The starting design is a nanobody (VHH) that has no reliably predicted way of sitting on its target, a DUF6894 domain-containing protein from Belnapia. All structures and binding outcomes here are computed predictions, not laboratory measurements.

Target sequence: MPRFFLHVRTDEDLISDPEGSELPDLISAQNEALVGLRQLVADSIRGSRIPVVQQIEIADEVGQILATVRFQDALQSLEADYRR

Starting design: QVQLQESGGGLVQAGGSLRLSCATSTHLFSFYAIAWFRQAPGKEREFVAVLKILTGRADYANSVKNRFTISRDNAKNTVYLQMNSLKPEDTAVYYCAARNWDSAGNSEGAFGNWGQGTQVTVSS

Residues are numbered sequentially along each chain, not by an antibody scheme. They belong to the binder unless marked as the target's.

Trial 1. True or false: T55Q with W101Y weakens predicted binding?

Result: False; predicted binding becomes far stronger, and both substitutions are carried forward. The binder now has a defined pose. In CDR2, Q55 rests against target E32 on a helix. In CDR3, Y101 packs against target V8, S16 and D17 and hydrogen-bonds to the backbone of target L6. Tyrosine's hydroxyl-tipped ring plausibly suits this partly polar site, although the trial cannot divide the credit between the substitutions.

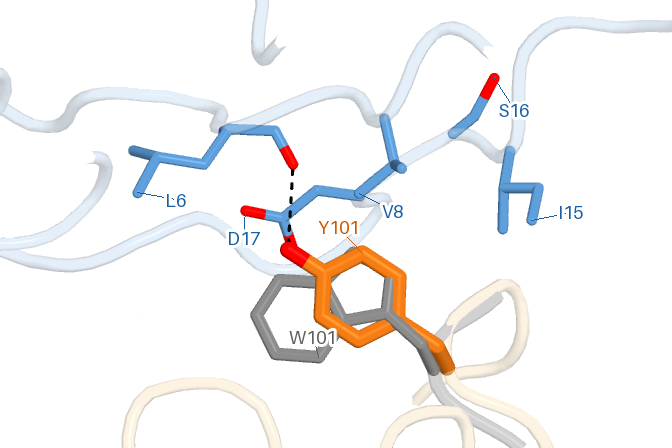
W101Y is shown with the old side chain in gray, the new one in orange, and target L6, V8, I15, S16 and D17 in blue. Throughout, dashed lines are the polar contacts of just the one model drawn; the discussion ignores those that don't recur across predictions.

Trial 2. Should L28I with Y101G be considered a downgrade from the best design so far?

Result: Yes, it is a predicted downgrade, and neither substitution stays. In CDR1, I28 loses leucine's contact with target I50. Glycine has no side chain to replace tyrosine's packing and hydrogen bond, and only grazes target S16 and P18. The binder shifts: F31 leaves its hydrophobic contacts, while F29 reaches target L40 and Y32 reaches target D17.

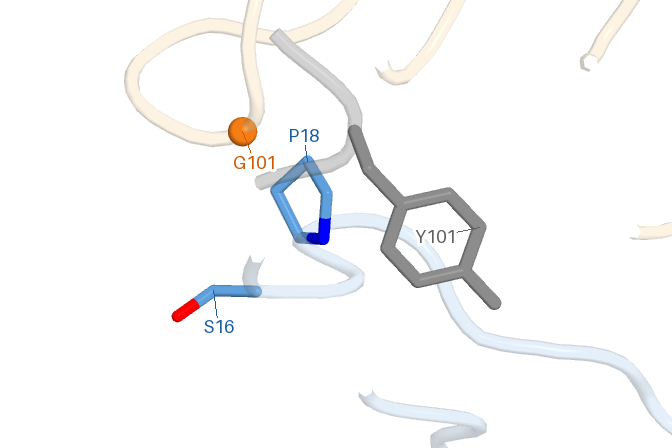
Y101G is shown near target S16 and P18, with the old binder overlaid on the new pose.

Trial 3. Do F31L and G112D together improve complementarity with the target?

Result: Yes, predicted binding improves greatly, and both join the best design so far. F31 lies against target I15, L40 and P51, whereas L31 sits against target V8 and L40. Hydrogen bonds appear from the S30 backbone to target D43, framework R72 to target Q39, and the N74 backbone to target R46. The smaller leucine may let the binder settle against the helix. Position 112 makes no lasting contact in either form.

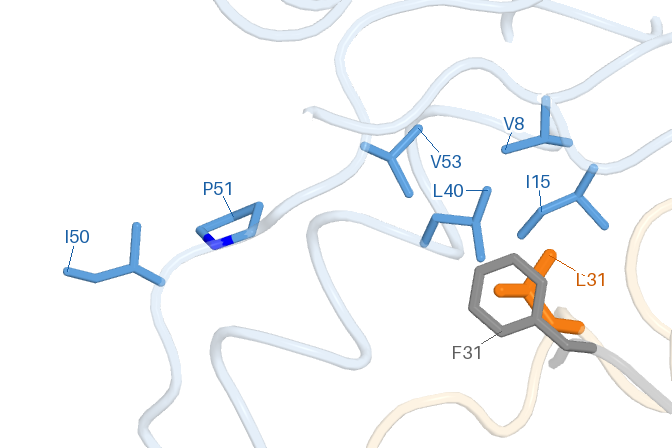
F31L is shown among target V8, I15, L40, I50, P51 and V53.

Trial 4. If H27N and L28F were the only differences from the best design so far, would predicted binding remain the same?

Result: No, it is predicted to fall sharply, so both are discarded. H27's packing against target R49 and L28's light touch on target D43 disappear. The binder moves, and S30 loses its hydrogen bonds to target D43. New contacts from F29 and Y32 apparently fail to compensate.

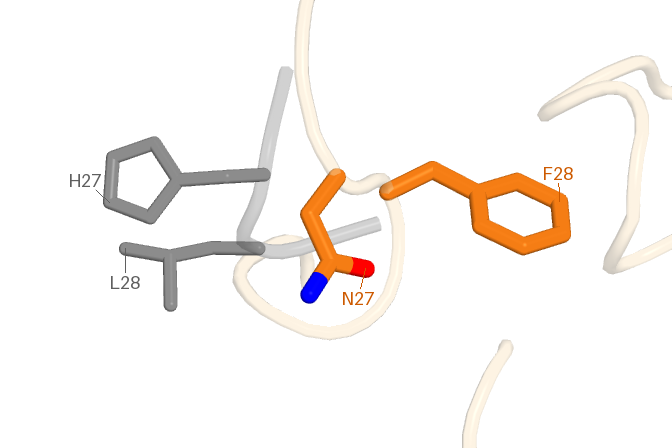
H27N and L28F are shown with the old binder overlaid on the new pose and no target residue close enough to draw.

Trial 5. For L28R, what is the direction of any change in predicted binding?

Result: Upward; predicted binding improves, and R28 is carried forward. Leucine only brushes target D43, and arginine only brushes target I15, D43 and V52. A positive charge near that aspartate may help, but such faint contacts do not establish the reason.

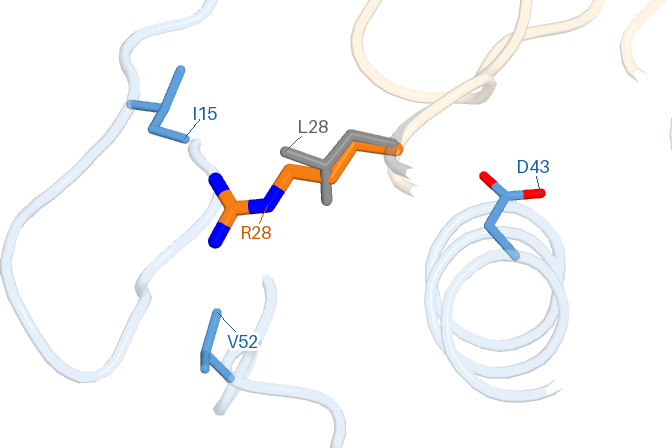
L28R is shown beside target I15, D43 and V52.

Trial 6. Would you keep or drop the variant with F29L and S30R?

Result: Drop it; predicted binding suffers badly, and no reliable pose remains. Before the change, the F29 backbone hydrogen-bonds to target D43, as do both the backbone and side chain of S30. Serine also nestles against target Q39 and L40, where arginine may be too large, though either substitution could be responsible.

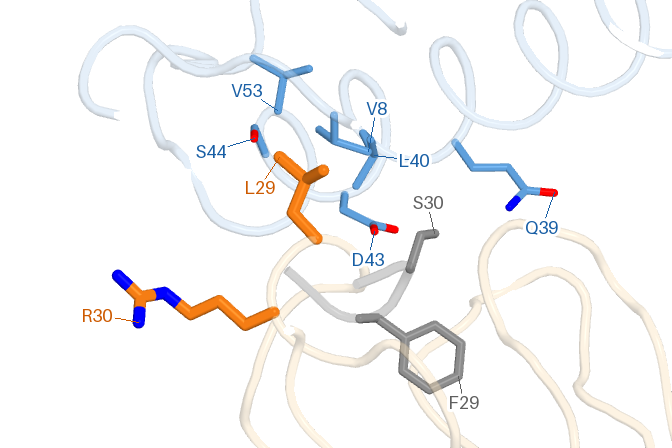
F29L and S30R are overlaid on the earlier pose near target Q39, L40, D43 and S44.

Trial 7. True or false: L31M with D102Y makes a weaker predicted binder?

Result: True; it is predicted to be far weaker and is set aside. L31 packs against target V8 and L40, and D102 against target I15, but the variant cannot be placed with confidence. A longer methionine or a bulkier tyrosine might crowd these hydrophobic residues.

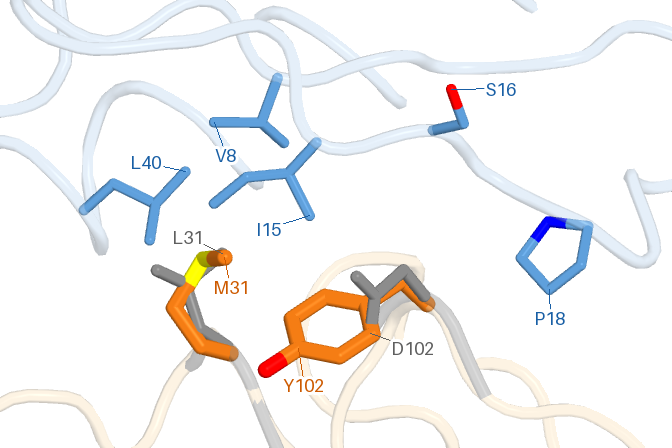
L31M and D102Y are shown with target V8, I15, S16, P18 and L40.

Trial 8. Does H27K count as a downgrade from the best design so far?

Result: Yes, a large predicted downgrade, so H27 stays. Histidine rests against target R49, while lysine merely skims target D43. N74 gains a hydrogen bond to target Q39, but the F29 backbone loses its bond to target D43. A mostly neutral ring is probably a better neighbor for arginine than another positive charge is.

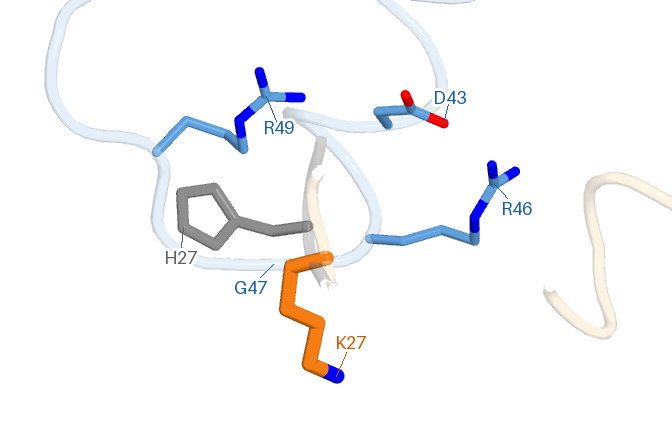
H27K is shown with target D43, R46, G47 and R49.

Trial 9. Does S30T improve the fit at the interface?

Result: No, predicted binding worsens greatly, and S30 is retained. Threonine preserves the hydroxyl that serine offers target D43, yet the pose becomes uncertain. Its extra methyl group may not fit against target Q39 and L40, suggesting that size matters here as well as hydrogen bonding.

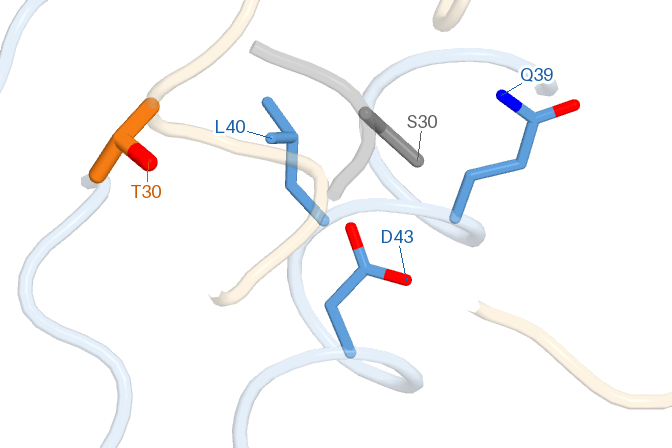
S30T is overlaid on the earlier pose beside target Q39, L40 and D43.

Trial 10. With I53Y as the only change, would predicted binding stay the same?

Result: No, it is expected to drop steeply, and the substitution is rejected. I53 hydrogen-bonds to target Q39 through its backbone, whereas the tyrosine variant has no dependable pose. The side chain may matter indirectly, by shaping CDR2.

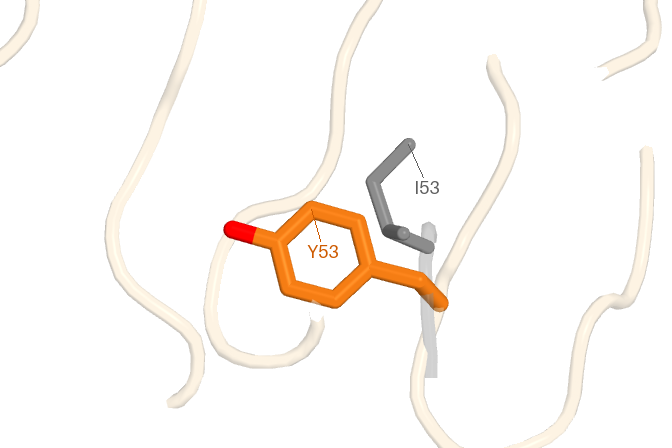
I53Y is shown with no target residue near enough to draw.

Trial 11. Which way, if any, does I53P move predicted binding?

Result: Downward; predicted binding deteriorates greatly, so I53 stays. Positions 53 and 54 both lose their backbone hydrogen bonds to target Q39. The salt bridge from K52 to target E19 also goes, as does H27's contact with target R49. Proline lacks a backbone NH and restricts loop geometry, which may explain losses that new Q55 contacts with target E32 and V35 do not offset.

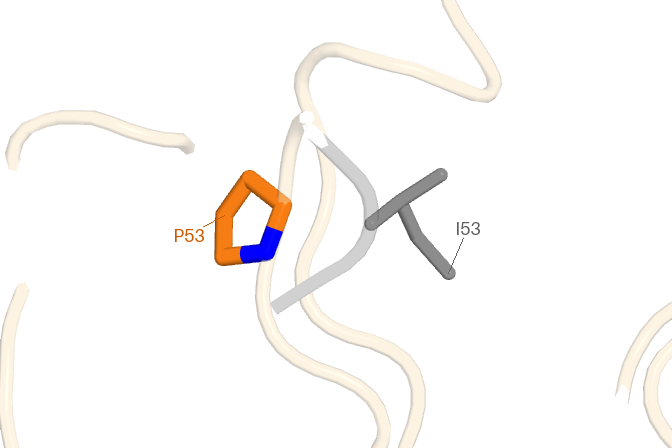
I53P is shown with no target residue in drawing range.

Trial 12. Would you keep F29Y with K52R, or drop the pair?

Result: Drop it; predicted binding is far poorer. The F29 backbone bond to target D43 and the K52 salt bridge to target E19 give way to an uncertain pose. The substitutions preserve aromatic character and positive charge, respectively, so added bulk or altered shape at either site may be the problem.

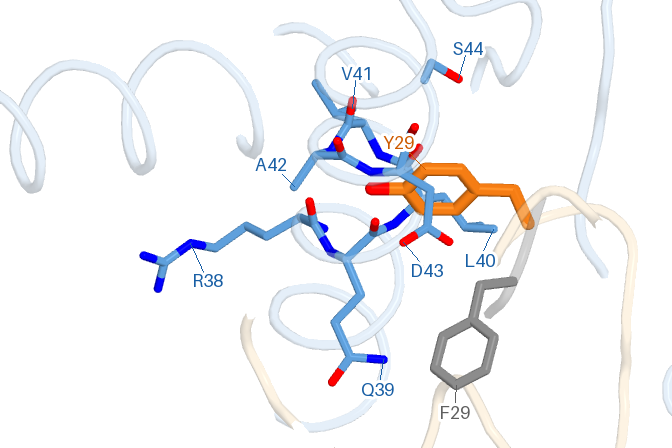
F29Y is overlaid on the earlier pose along target residues R38 to S44.

Trial 13. True or false: Y101S weakens predicted binding?

Result: True; predicted binding is much weaker, and Y101 is kept. Tyrosine spans target V8, I15, S16 and D17 and reaches the backbone of target L6. With serine, no clear pose emerges. Together with the glycine variant, this suggests that the site needs the ring's reach and packing surface.

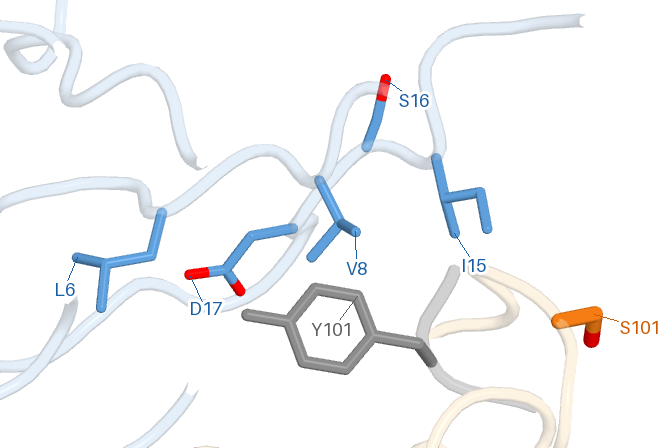
Y101S is overlaid on the earlier pose with target L6, V8, I15, S16 and D17.

Trial 14. Is I53E with L54S a downgrade from the best design so far?

Result: Yes, a severe predicted downgrade, and neither is adopted. Both original residues make backbone hydrogen bonds to target Q39, and L54 also covers target G36 and L40. The variant has no trustworthy placement. Polar replacements may unsettle the loop or leave that nonpolar helix surface uncovered.

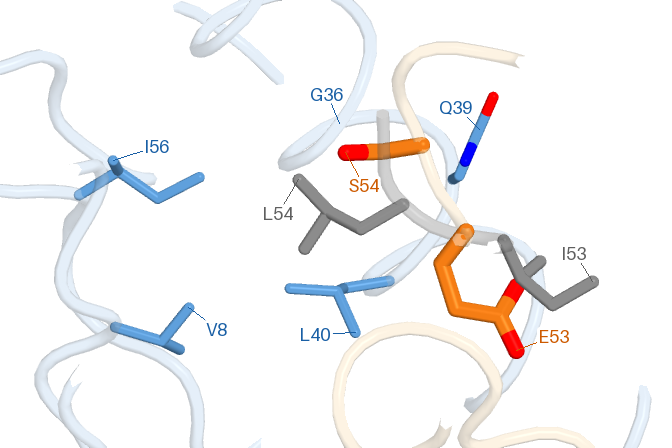
I53E and L54S are overlaid on the earlier pose near target V8, G36, Q39, L40 and I56.

Trial 15. Do R28L and Q55T improve complementarity with the target?

Result: No, predicted binding is far worse, so neither reversion is kept. L28 grazes target D43, and T55 still touches target E32. However, I53, L54 and R72 lose their hydrogen bonds to target Q39, while N74 gains one to it and Y101 gains one to target D17. The longer glutamine may help position CDR2, though losing R28 probably contributes too.

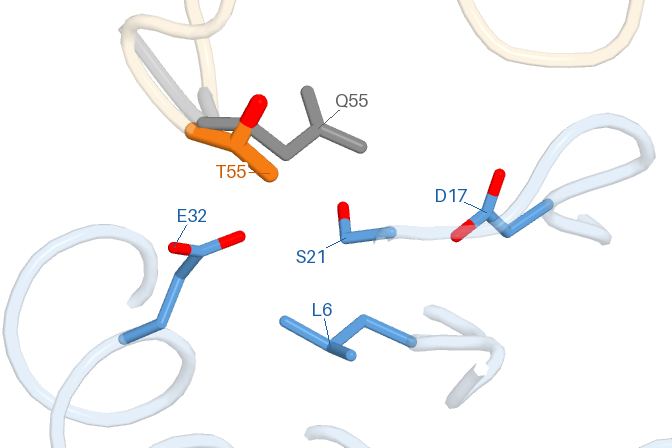
Q55T is shown with target L6, D17, S21 and E32.

Trial 16. If only R57T and D102G were changed, would predicted binding hold steady?

Result: No, it is predicted to decrease greatly, and both are discarded. Short, neutral threonine loses arginine's salt bridge to target E32 and its hydrogen bond and packing with target S21. G102 barely reaches target I15, against which D102 packs. Backbone bonds to target Q39 and D43 also disappear, so the disruption extends beyond the substituted sites.

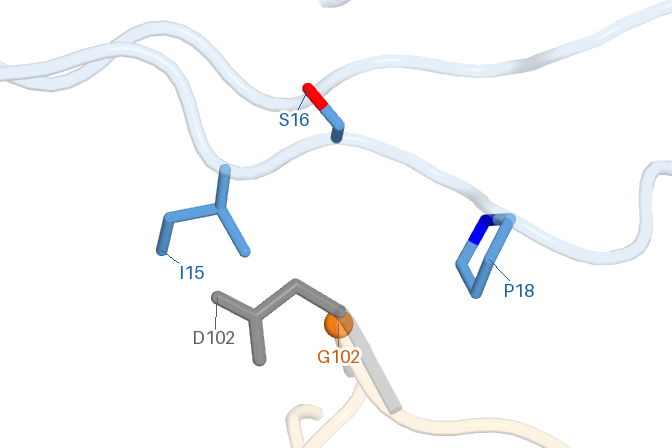
D102G is shown beside target I15, S16 and P18.

Trial 17. In which direction, if any, does I53W shift predicted binding?

Result: Sharply downward in the prediction, so I53 remains. The pose that supports its backbone bond to target Q39 is no longer reliably found. Aromatic residues, proline and, in a pair, glutamate all fare poorly here, suggesting that isoleucine's particular shape supports the loop.

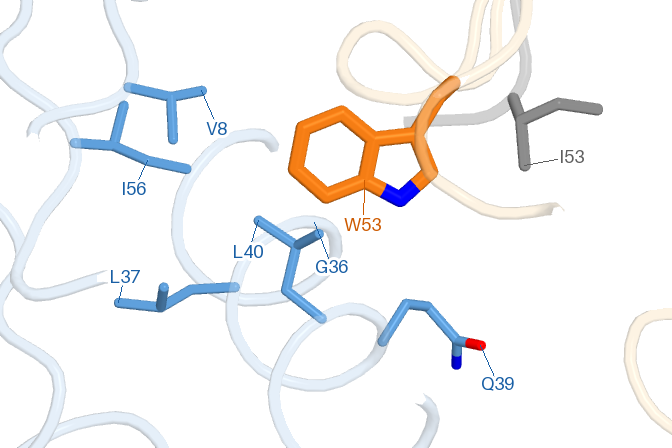
I53W is shown with target V8, G36, L37, Q39, L40 and I56.

Trial 18. Would you keep L31F or drop it?

Result: Drop it; predicted binding suffers greatly. Phenylalanine retains contact with target V8 and L40 and adds target I15. Yet the backbone bonds from F29 to target D43 and from I53 to target Q39 are lost, as if the ring props the interface open. Because D112 is unchanged, this trial isolates the value of leucine at position 31.

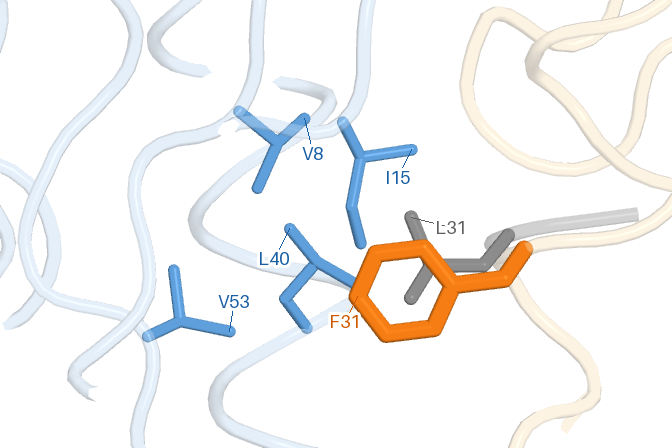
L31F is shown among target V8, I15, L40 and V53.

Trial 19. True or false: S30E gives a weaker predicted binder?

Result: True; it is predicted to be far weaker, and S30 stays. Glutamate still packs against target Q39 and L40, but replaces serine's hydrogen bonds to target D43 with a nearby negative charge. Repulsion and bulk probably explain why H27, F29 and I53 also lose their contacts.

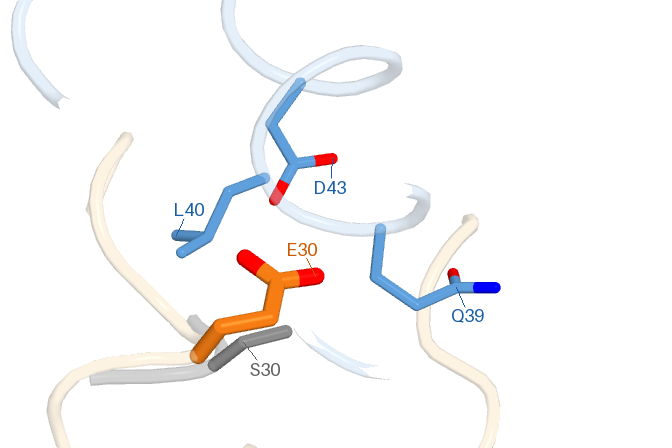
S30E is shown beside target Q39, L40 and D43.

The best design overall comes from trial 5 and carries L28R, F31L, T55Q, W101Y and G112D. Its interface is confidently modelled, and it is predicted to bind far better than the starting design.

Final design: QVQLQESGGGLVQAGGSLRLSCATSTHRFSLYAIAWFRQAPGKEREFVAVLKILQGRADYANSVKNRFTISRDNAKNTVYLQMNSLKPEDTAVYYCAARNYDSAGNSEGAFDNWGQGTQVTVSS

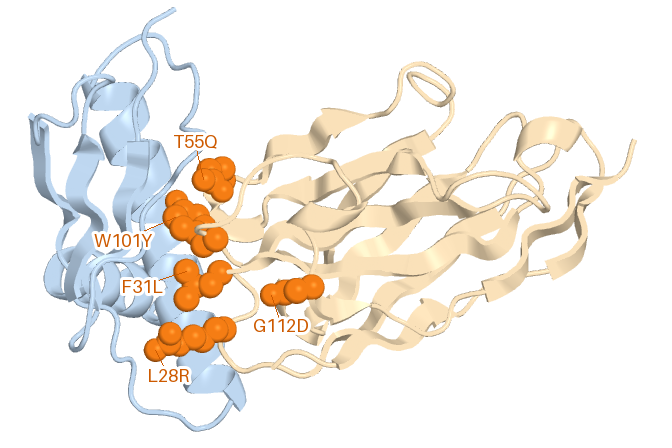
The final complex is shown with the target in pale blue, the binder in pale orange, and side chains that differ from the start as orange spheres.

The predictions favor a binder that fits closely against the target helix, with the backbones of F29 and S30 bonded to target D43 and those of I53 and L54 to target Q39. They favor a small serine at 30, leucine at 31, isoleucine at 53 and, less certainly, a hydrophobic side chain at 54. Beside the helix, tyrosine at 101 bridges a target strand and loop.

Around this core, the favored design meets acidic residues with positive ones: K52 and R99 pair with target E19, and R57 with target E32, which Q55 also touches. Histidine is preferred at 27, beside target R49, and arginine at 28, while any contribution from D112 remains unresolved.

The predictions argue against extra bulk at 30, 31 or 53, proline at 53, a small residue at 101, and like charges near target D43 or R49. Even conservative substitutions can be costly, and added packing is not favored when it displaces the backbone hydrogen bonds to the helix.